A tyrosine at the very end of a chain offers a binder both an aromatic ring and a free backbone terminus. One sits at our site on a DUF4365 domain-containing protein from Bacillales, and the binder facing it is a nanobody.

Target sequence: MQFVTTPGVERLGSRDWNLIITIVTRLYQDNEYFLSFEAKTGNTVVTDGNENHLCTIDKLIFPPYVKVWAIYGDDGNSKYYTFLLPEEY

Starting nanobody: QVQLVESGGGLVQAGGSLRLSCAASGFRNPVWRMEWYRQAPGKEREGQTINEGYGHGTRYADSVKGRFTISRDNAKNTVYLQMNSLKPEDTAVYYCNVRVPPKGSYKFRYWGQGTQVTVSA

Here is the predicted structure of the unmutated complex.
Amino acid sequence: MQFVTTPGVERLGSRDWNLIITIVTRLYQDNEYFLSFEAKTGNTVVTDGNENHLCTIDKLIFPPYVKVWAIYGDDGNSKYYTFLLPEEY
Amino acid sequence: QVQLVESGGGLVQAGGSLRLSCAASGFRNPVWRMEWYRQAPGKEREGQTINEGYGHGTRYADSVKGRFTISRDNAKNTVYLQMNSLKPEDTAVYYCNVRVPPKGSYKFRYWGQGTQVTVSA
């Protein structure tokens, strides 16, 4: 499994990628292919593409002014999640 | 290879209905975004609807809102455009466009060949 970022996500600065990748890897095992990360009251809420709650992380993993998506892809050579801003889709 | 095939176009009288289909094949992605575009003679191609996949929202251009409905069947990798209350100004070639998640800064965007819709007065 590869984990890739877009220019928009890279511009957000340093992130706790070990934690983020652990969360995404666990959700991949549950067949969660669309993940939305959004800050709420000092926490990070993770939902699927249908606004269903998947988990809550008791820290801010992305800045509170941004929504970050992690979306599963397969280009035939690799399986990956892309971390992107919604406008980068 | 990725292929998009539009179907369901034709000639219809004003006030009538048509249902377009866009069948997608040859890609592995469970999450994909689909848009319907149209191009009238002598005009640029214009986006009409967006479906983000996995229920992340559907948007419509103001000129078609309330008359057009996008839906999808993920098991068949097929998206539908139900067009009701058709007007002569809806006459155009209708194209589907598919996006899958980018890999870094590289964007994946695929076009179908189009299907003609003609609405007579």
């Amino acid at each position: 499994m590869q984990f890739v970022t877009t220019p928009g996500v890279e511009r957000l600065g340093s992130r706790d990628w070990n934690l983020i990748i652990t969360i995404v890897t666990r959700l991949y095992q549950d067949n969660e292919y669309f993940l939305s990360f959004e800050a709420k009251t000092g926490n990070t809420v993770v939902t699927d593409g249908n606004e269903n709650h998947l988990c809550t992380i008791d820290k801010l993993i992305f800045p509170p002014y941004v929504k970050v998506w992690a979306i599963y892809g397969d280009d035939g050579n690799s399986k990956y999640y892309t971390f992107l801003l919604p406008e980068e889709y | 290879q990725v292929q998009l095939v539009e179907s369901g176009g034709g000639l219809v009288q004003a006030g009538g209905s048509l249902r377009l289909s866009c069948a997608a094949s040859g890609f592995r992605n469970p999450v994909w975004r689909m848009e319907w575009y149209r191009q009238a003679p002598g005009k640029e191609r214009e986006g009409q609807t967006i479906n983000e996949g996995y229920g992340h929202g559907t948007r419509y251009a103001d000129s078609v809102k309330g008359r057009f409905t996008i839906s999808r069947d993920n098991a068949k990798n097929t998206v539908y455009l139900q067009m009701n209350s058709l007007k002569p100004e809806d006459t155009a070639v209708y194209y589907c466009n598919v996006r899958v998640p980018p890999k870094g800064s590289y964007k994946f965007r695929y076009w179908g060949q189009g299907t003609q819709v003609t609405v007579s007065a």

All structures and outcomes here are computed, and none is confirmed by experiment. Each variant is compared with its parent, the best design so far, and only improvements carry forward. Numbering runs sequentially along each chain, with no antibody scheme, and residues are the nanobody's unless assigned to the target.

## V31R and G104D

Val31 in CDR1 rests against the target's Tyr33, Phe34 and Ile71, while Gly104 in CDR3 skims target residues Val4 to Pro7. Is V31R with G104D bad news for predicted binding?

It is neither good nor bad. Both new side chains only graze the target, but added contacts from Arg99, Pro101 and Tyr106 may offset the lost packing.

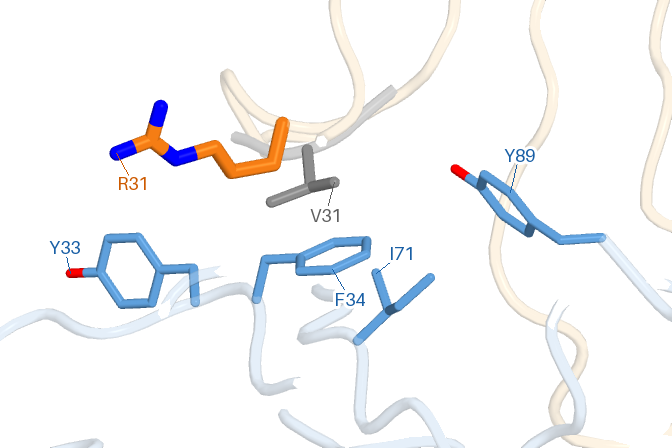
V31R, with the old side chain gray, the new one orange, and target Tyr33, Phe34, Ile71 and Tyr89 blue. Only one of the repeated predictions is pictured each time, with dashes for its possible hydrogen bonds; the description keeps to bonds found in a majority of the models.

## K103F and S105L

In CDR3, Lys103 forms a salt bridge with the target's Asp75, hydrogen-bonds to its Gln2 and Ser78, and lies against its Tyr80. Ser105 touches target Pro7. What do K103F and S105L do to predicted affinity?

They reduce it sharply, leaving no reliable binding pose. Phenylalanine cannot supply lysine's polar bonds, a plausible cause, though S105L may contribute.

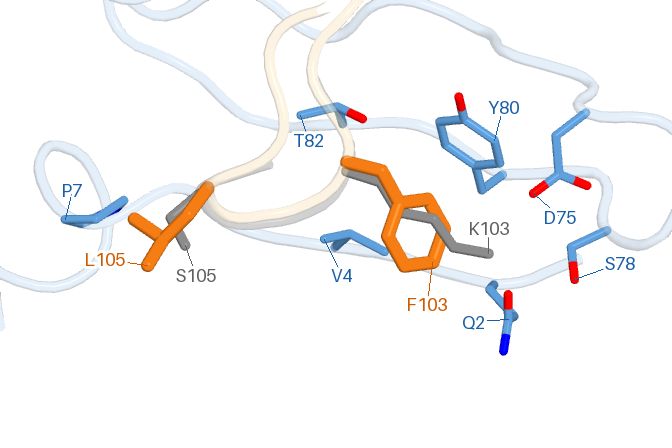
K103F and S105L near target Gln2, Pro7, Asp75 and Ser78.

## K107F

Lys107 in CDR3 just brushes the target's Glu88. How does K107F change modelled binding?

It boosts binding, and this variant becomes the parent. Phe107 finds no lasting partner, so local contacts don't explain the gain. Over in CDR1, Asn29 picks up target Tyr72, Gly73 and Asp74, while Pro30 and Val31 lose some packing.

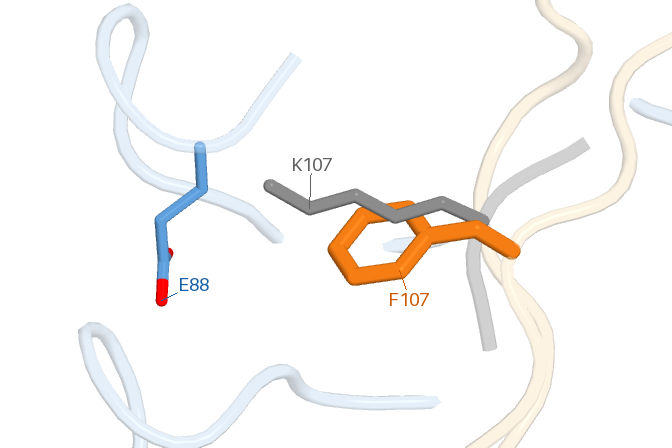
K107F beside target Glu88.

## G104K

Gly104 lightly touches the target's Val4. Does G104K help or harm predicted binding?

Neither, really. The lysine makes no sustained contact, and Pro102 slips off target Leu84. There seems to be room for a side chain here, but little reward.

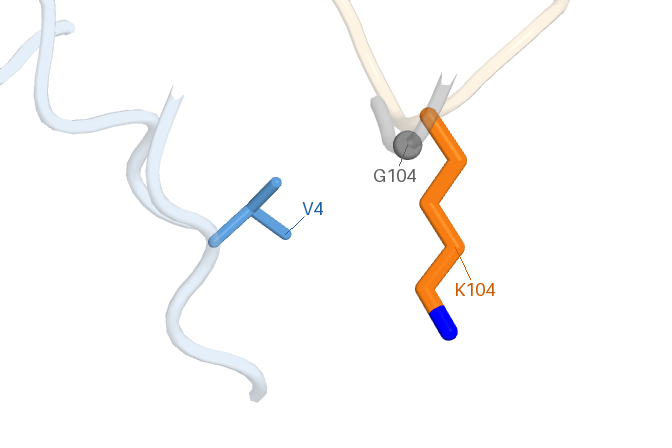
G104K beside target Val4.

## Y54W and K103N

Tyr54 in CDR2 leans on the target's Phe34 and Gly49, and Lys103 holds target Asp75, Ser78 and Tyr80. Is Y54W with K103N bad news for expected binding?

Yes, very bad: no convincing pose emerges. Asparagine is polar but short and neutral, so the salt bridge is probably missed. The bulkier tryptophan could also be responsible.

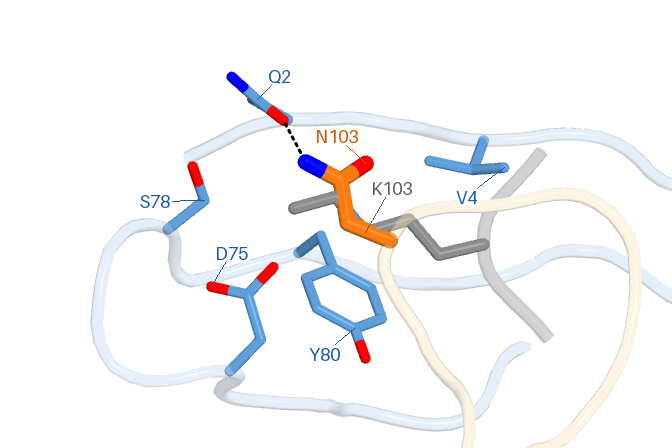
K103N near target Asp75, Ser78 and Tyr80.

## P101Q and K103R

Pro101 in CDR3 sits against the target's Ile71 and hydrogen-bonds through its backbone to target Tyr80, while Lys103 pairs with target Asp75. What do P101Q and K103R do to computed affinity?

They reduce it greatly, and the pose becomes uncertain. Keeping a positive charge is not enough here, so lysine's shape, proline's rigidity or both may matter.

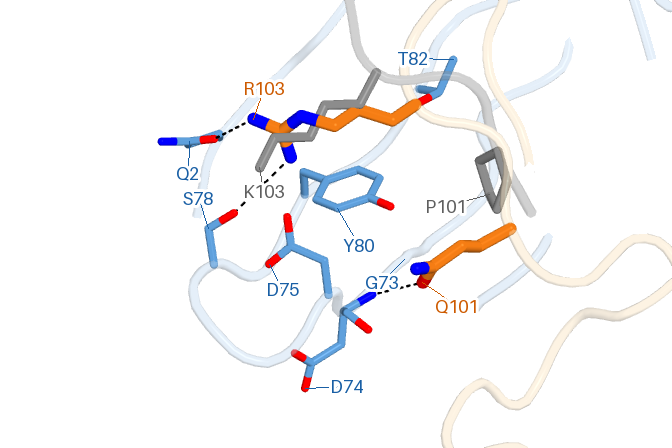
P101Q and K103R near target Asp75, Ser78 and Tyr80.

## R28F and N29H

In CDR1, Arg28 lies against the target's Asp74 and Gly76. Asn29 touches target Tyr72 and Gly73 and hydrogen-bonds to the backbone of target Asp74. How do R28F and N29H change predicted binding?

They boost it, and both join the parent. His29 settles against target Tyr33 and Tyr72, Trp32 gains a hydrogen bond to the latter's backbone, and Phe28 has no regular partner. A ring may suit those tyrosines, but neither replacement can claim the credit alone.

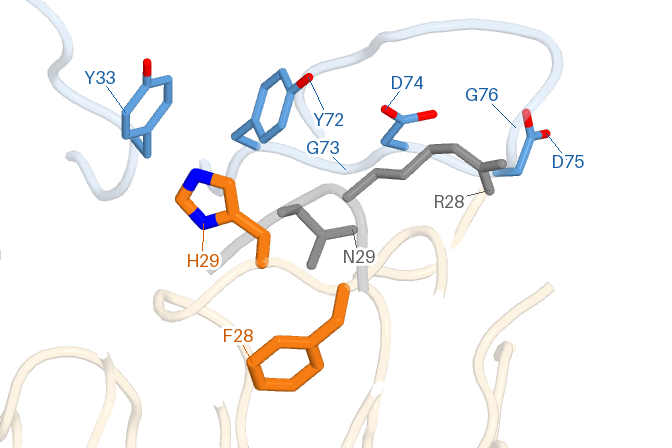
R28F and N29H near target Tyr33, Tyr72, Asp74 and Gly76.

## F27T

Phe27 in CDR1 now rests on the target's Gly76. Does F27T help or harm modelled binding?

It helps, and Thr27 carries forward. The threonine keeps no stable contact, while Pro102 regains target Leu84. Perhaps a small polar residue is easier to accommodate beside this acidic target loop.

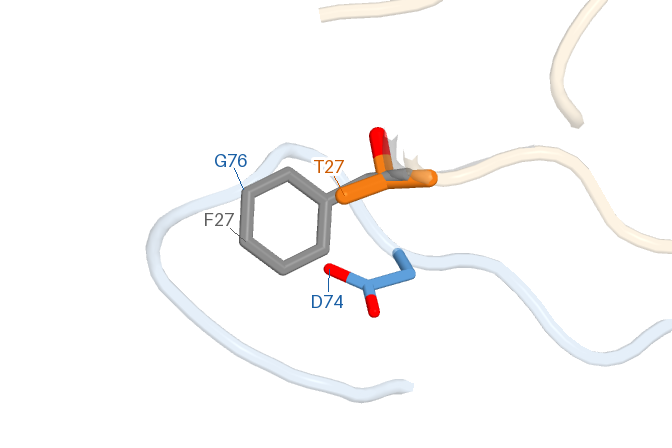
F27T beside target Asp74 and Gly76.

## F28K

Phe28 has no consistent contact with the target. Is F28K bad news for predicted binding?

Yes, very bad. Lys28 has no partner either, but Trp32 loses its packing against target Asp74, as does Phe108 against target Asp75. Phe28 may act indirectly, by supporting the shape of the loops.

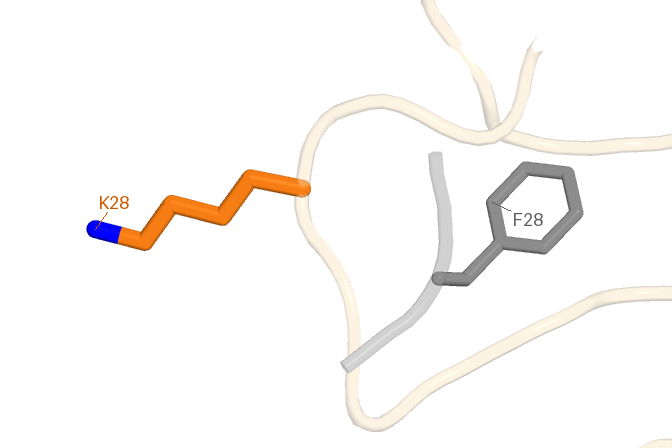
F28K, with the parent laid onto the new pose and no target residue close enough to draw.

## F28K and G55R

Phe28 stands clear of the target, while Gly55 in CDR2 skims the target's Phe34, Gly49, Asn50 and Trp69. What do F28K and G55R do to expected affinity?

They reduce it steeply. Arg55 adds a backbone hydrogen bond with target Gly49 and lies against target Trp69, but Trp32, Pro101 and Lys103 each lose some packing. The additions apparently cannot make up for F28K.

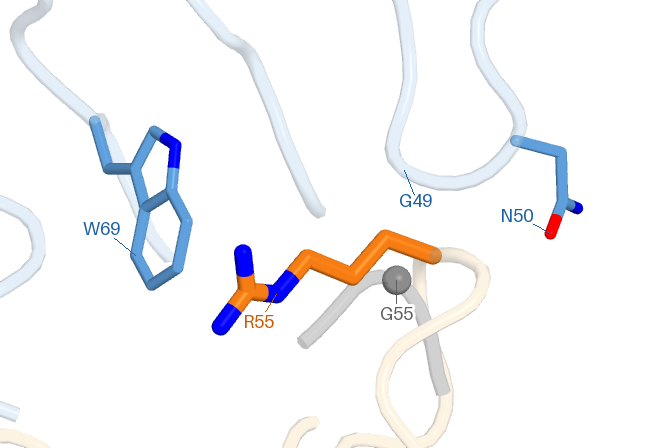
G55R near target Gly49, Asn50 and Trp69.

## F28K and S105G

Neither Phe28 nor Ser105 keeps a hold on the target in this parent. How do F28K and S105G change computed binding?

They erode it badly, and no dependable pose remains. F28K is damaging on its own, so the glycine's share is unknown.

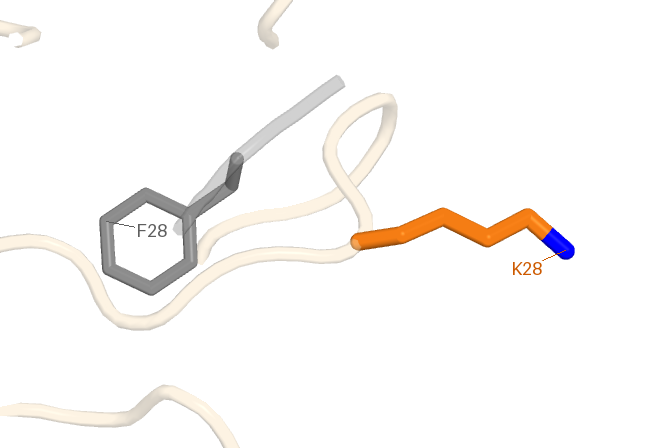
F28K, with the variant laid onto the parent's pose and no target residue close enough to draw.

## P102G

Pro102 in CDR3 nestles against the target's Thr82 and Leu84, and its backbone hydrogen-bonds to that threonine. Does P102G help or harm predicted binding?

It harms it. Glycine keeps the hydrogen bond but loses the packing. Its flexibility may be the larger cost, since a looser loop is harder to hold in place.

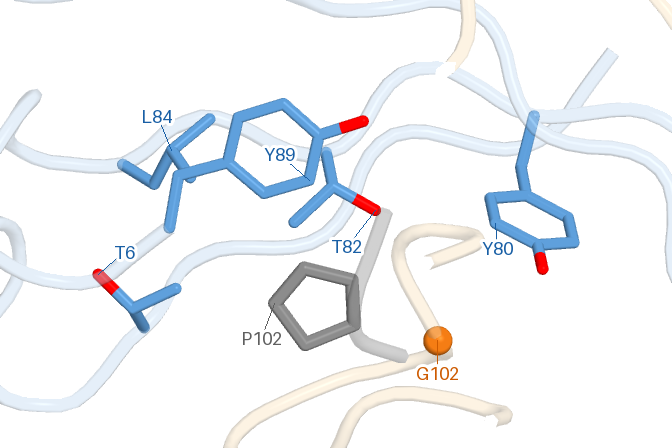
P102G near target Thr82 and Leu84.

## Y54R

Tyr54 now lies against the target's Phe34 and Asn50. Is Y54R bad news for modelled binding?

No, nor is it good news. Arginine keeps both contacts, reaches target Gly49 and forms a salt bridge with target Asp48. The cost of pulling water off those charges may cancel the benefit.

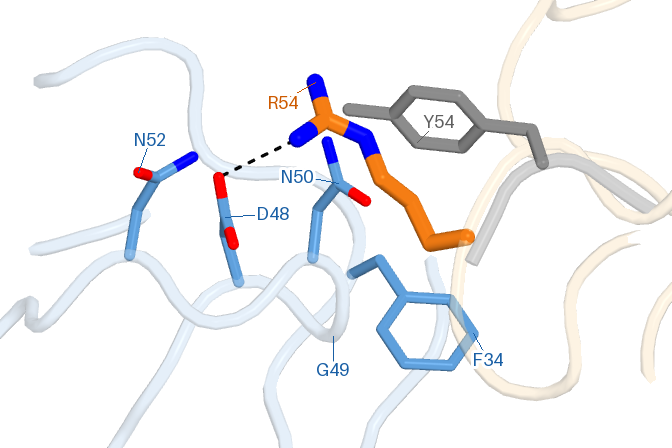
Y54R near target Phe34, Asp48, Gly49 and Asn50.

## P102D and F107L

Pro102 sits on the target's Thr82 and Leu84, and Phe107 grazes target Glu88. What do P102D and F107L do to predicted affinity?

They reduce it sharply. Leu107 reaches target Tyr89, but Asp102 loses both the packing and the backbone hydrogen bond. A negative charge probably suits this partly hydrophobic patch poorly, though the two replacements cannot be separated.

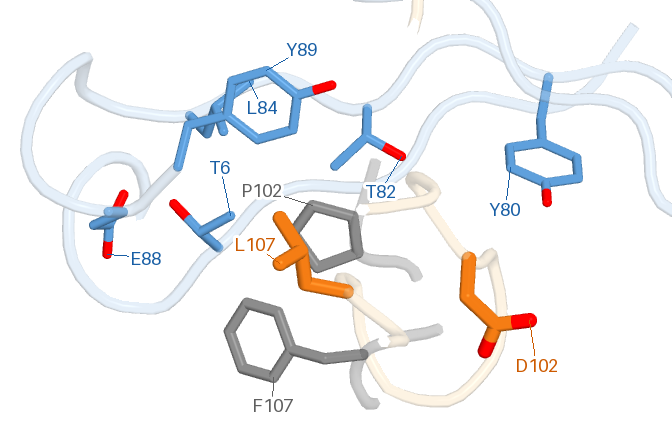
P102D and F107L near target Thr82, Leu84, Glu88 and Tyr89.

## V100L and P102D

Val100 in CDR3 brushes the target's Asp74, Tyr80 and Tyr89, while Pro102 bonds to target Thr82. How do V100L and P102D change expected binding?

They erode it severely, with no trustworthy pose. Suspicion falls on Asp102 again, although it has not been tried alone.

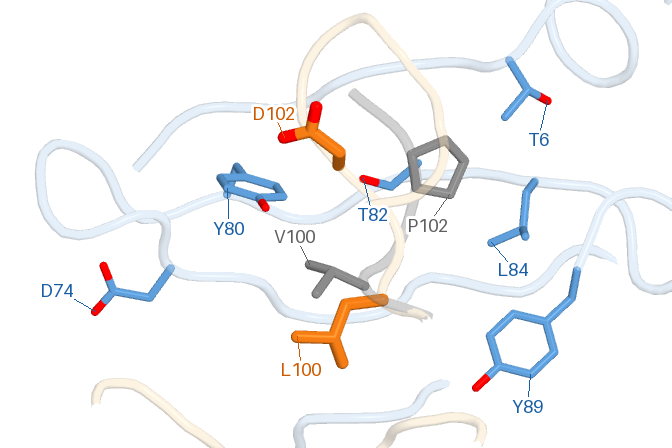
V100L and P102D near target Asp74, Tyr80, Thr82 and Tyr89.

## P101L and K103R

Pro101 fits among the target's Ile71, Gly73 and Tyr89 and bonds to its Tyr80. Lys103 engages target Gln2, Val4, Asp75, Ser78 and Tyr80. Does P101L with K103R help or harm predicted binding?

It harms it greatly, leaving the pose unresolved. Hydrophobic leucine fares as polar glutamine does, which could reflect either the missing proline or the arginine both variants share.

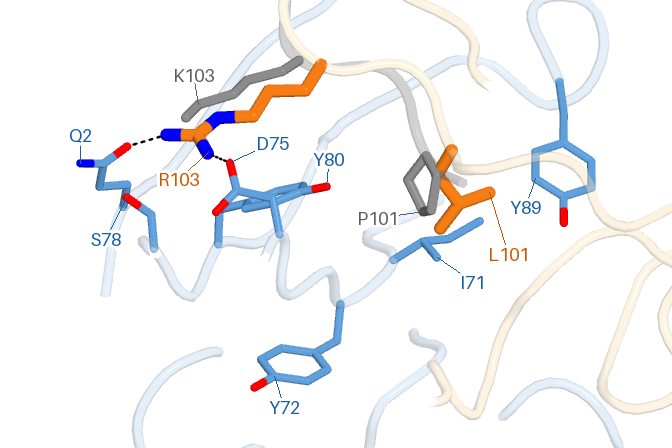
P101L and K103R near target Ile71, Asp75, Tyr80 and Tyr89.

## G55L and V100P

Gly55 makes only glancing contact around the target's Gly49 and Trp69, as does Val100 around target Tyr80. Is G55L with V100P bad news for computed binding?

No, it makes little difference. Leu55 presses against target Phe34, Gly49 and Trp69, while Pro100 stays at the margin. The contacts don't explain why the extra packing brings no net gain.

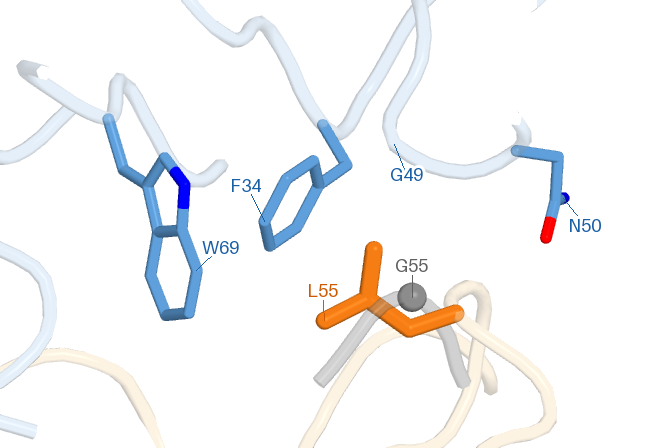
G55L near target Phe34, Gly49, Asn50 and Trp69.

## R99Y and G104R

Arg99 in CDR3 lies against the target's terminal Tyr89, hydrogen-bonding through both backbone and side chain. Gly104 skims target Val4 to Pro7. What do R99Y and G104R do to predicted affinity?

They reduce it. Tyr99 keeps the packing and its backbone bond but loses the side-chain bond, and Arg104 finds no partner. Since an earlier parent tolerates lysine at 104, R99Y is the likelier cause.

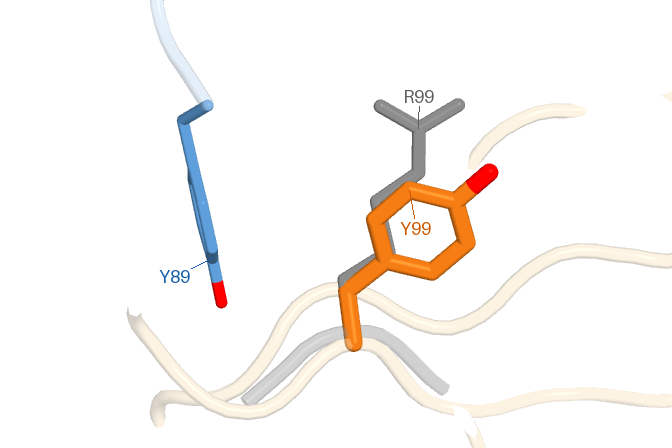
R99Y beside target Tyr89.

## P102S

Pro102 rests on the target's Thr82 and Leu84, with a backbone hydrogen bond to the threonine. How does P102S change modelled binding?

It leaves binding about as is. Like glycine, serine keeps the bond and loses the packing, so that packing appears dispensable. Serine's more restrained backbone, or new contacts from Thr27 and Tyr106, may explain the difference.

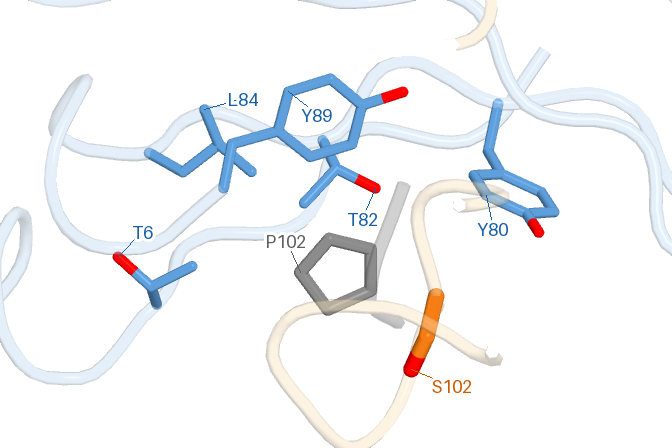
P102S near target Thr82 and Leu84.

## What this target wants

The best design overall carries F27T, R28F, N29H and K107F. It is predicted to bind far better than the start, with a confidently modelled interface.

Final nanobody: QVQLVESGGGLVQAGGSLRLSCAASGTFHPVWRMEWYRQAPGKEREGQTINEGYGHGTRYADSVKGRFTISRDNAKNTVYLQMNSLKPEDTAVYYCNVRVPPKGSYFFRYWGQGTQVTVSA

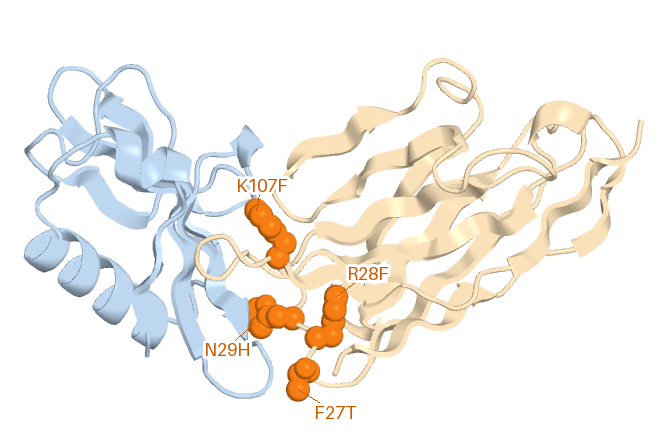
The final complex, with the target pale blue, the nanobody pale orange and side chains changed from the start as orange spheres.

The predictions favor keeping the core of CDR3. Arg99, together with Arg33 from CDR1, hydrogen-bonds to the target's terminal Tyr89. Pro101 fits against target Ile71 and Tyr89, and Lys103 carries a positive charge to target Asp75, Gln2 and Ser78. The case for these three CDR3 residues rests on contacts and paired replacements. At 102, proline or serine preserves the backbone bond to target Thr82 without a net penalty.

In CDR1, the predictions favor a small polar Thr27 and rings at 28, 29 and 32, with His29 meeting the target's Tyr33 and Tyr72. Phenylalanine beats lysine at both 28 and 107 despite little direct contact. Positions 54, 55 and 104 accept quite different side chains without predicted gain.

The changes to avoid, on these predictions, are lysine at 28, glycine and probably aspartate at 102, and replacements that disturb Arg99, Pro101 or Lys103.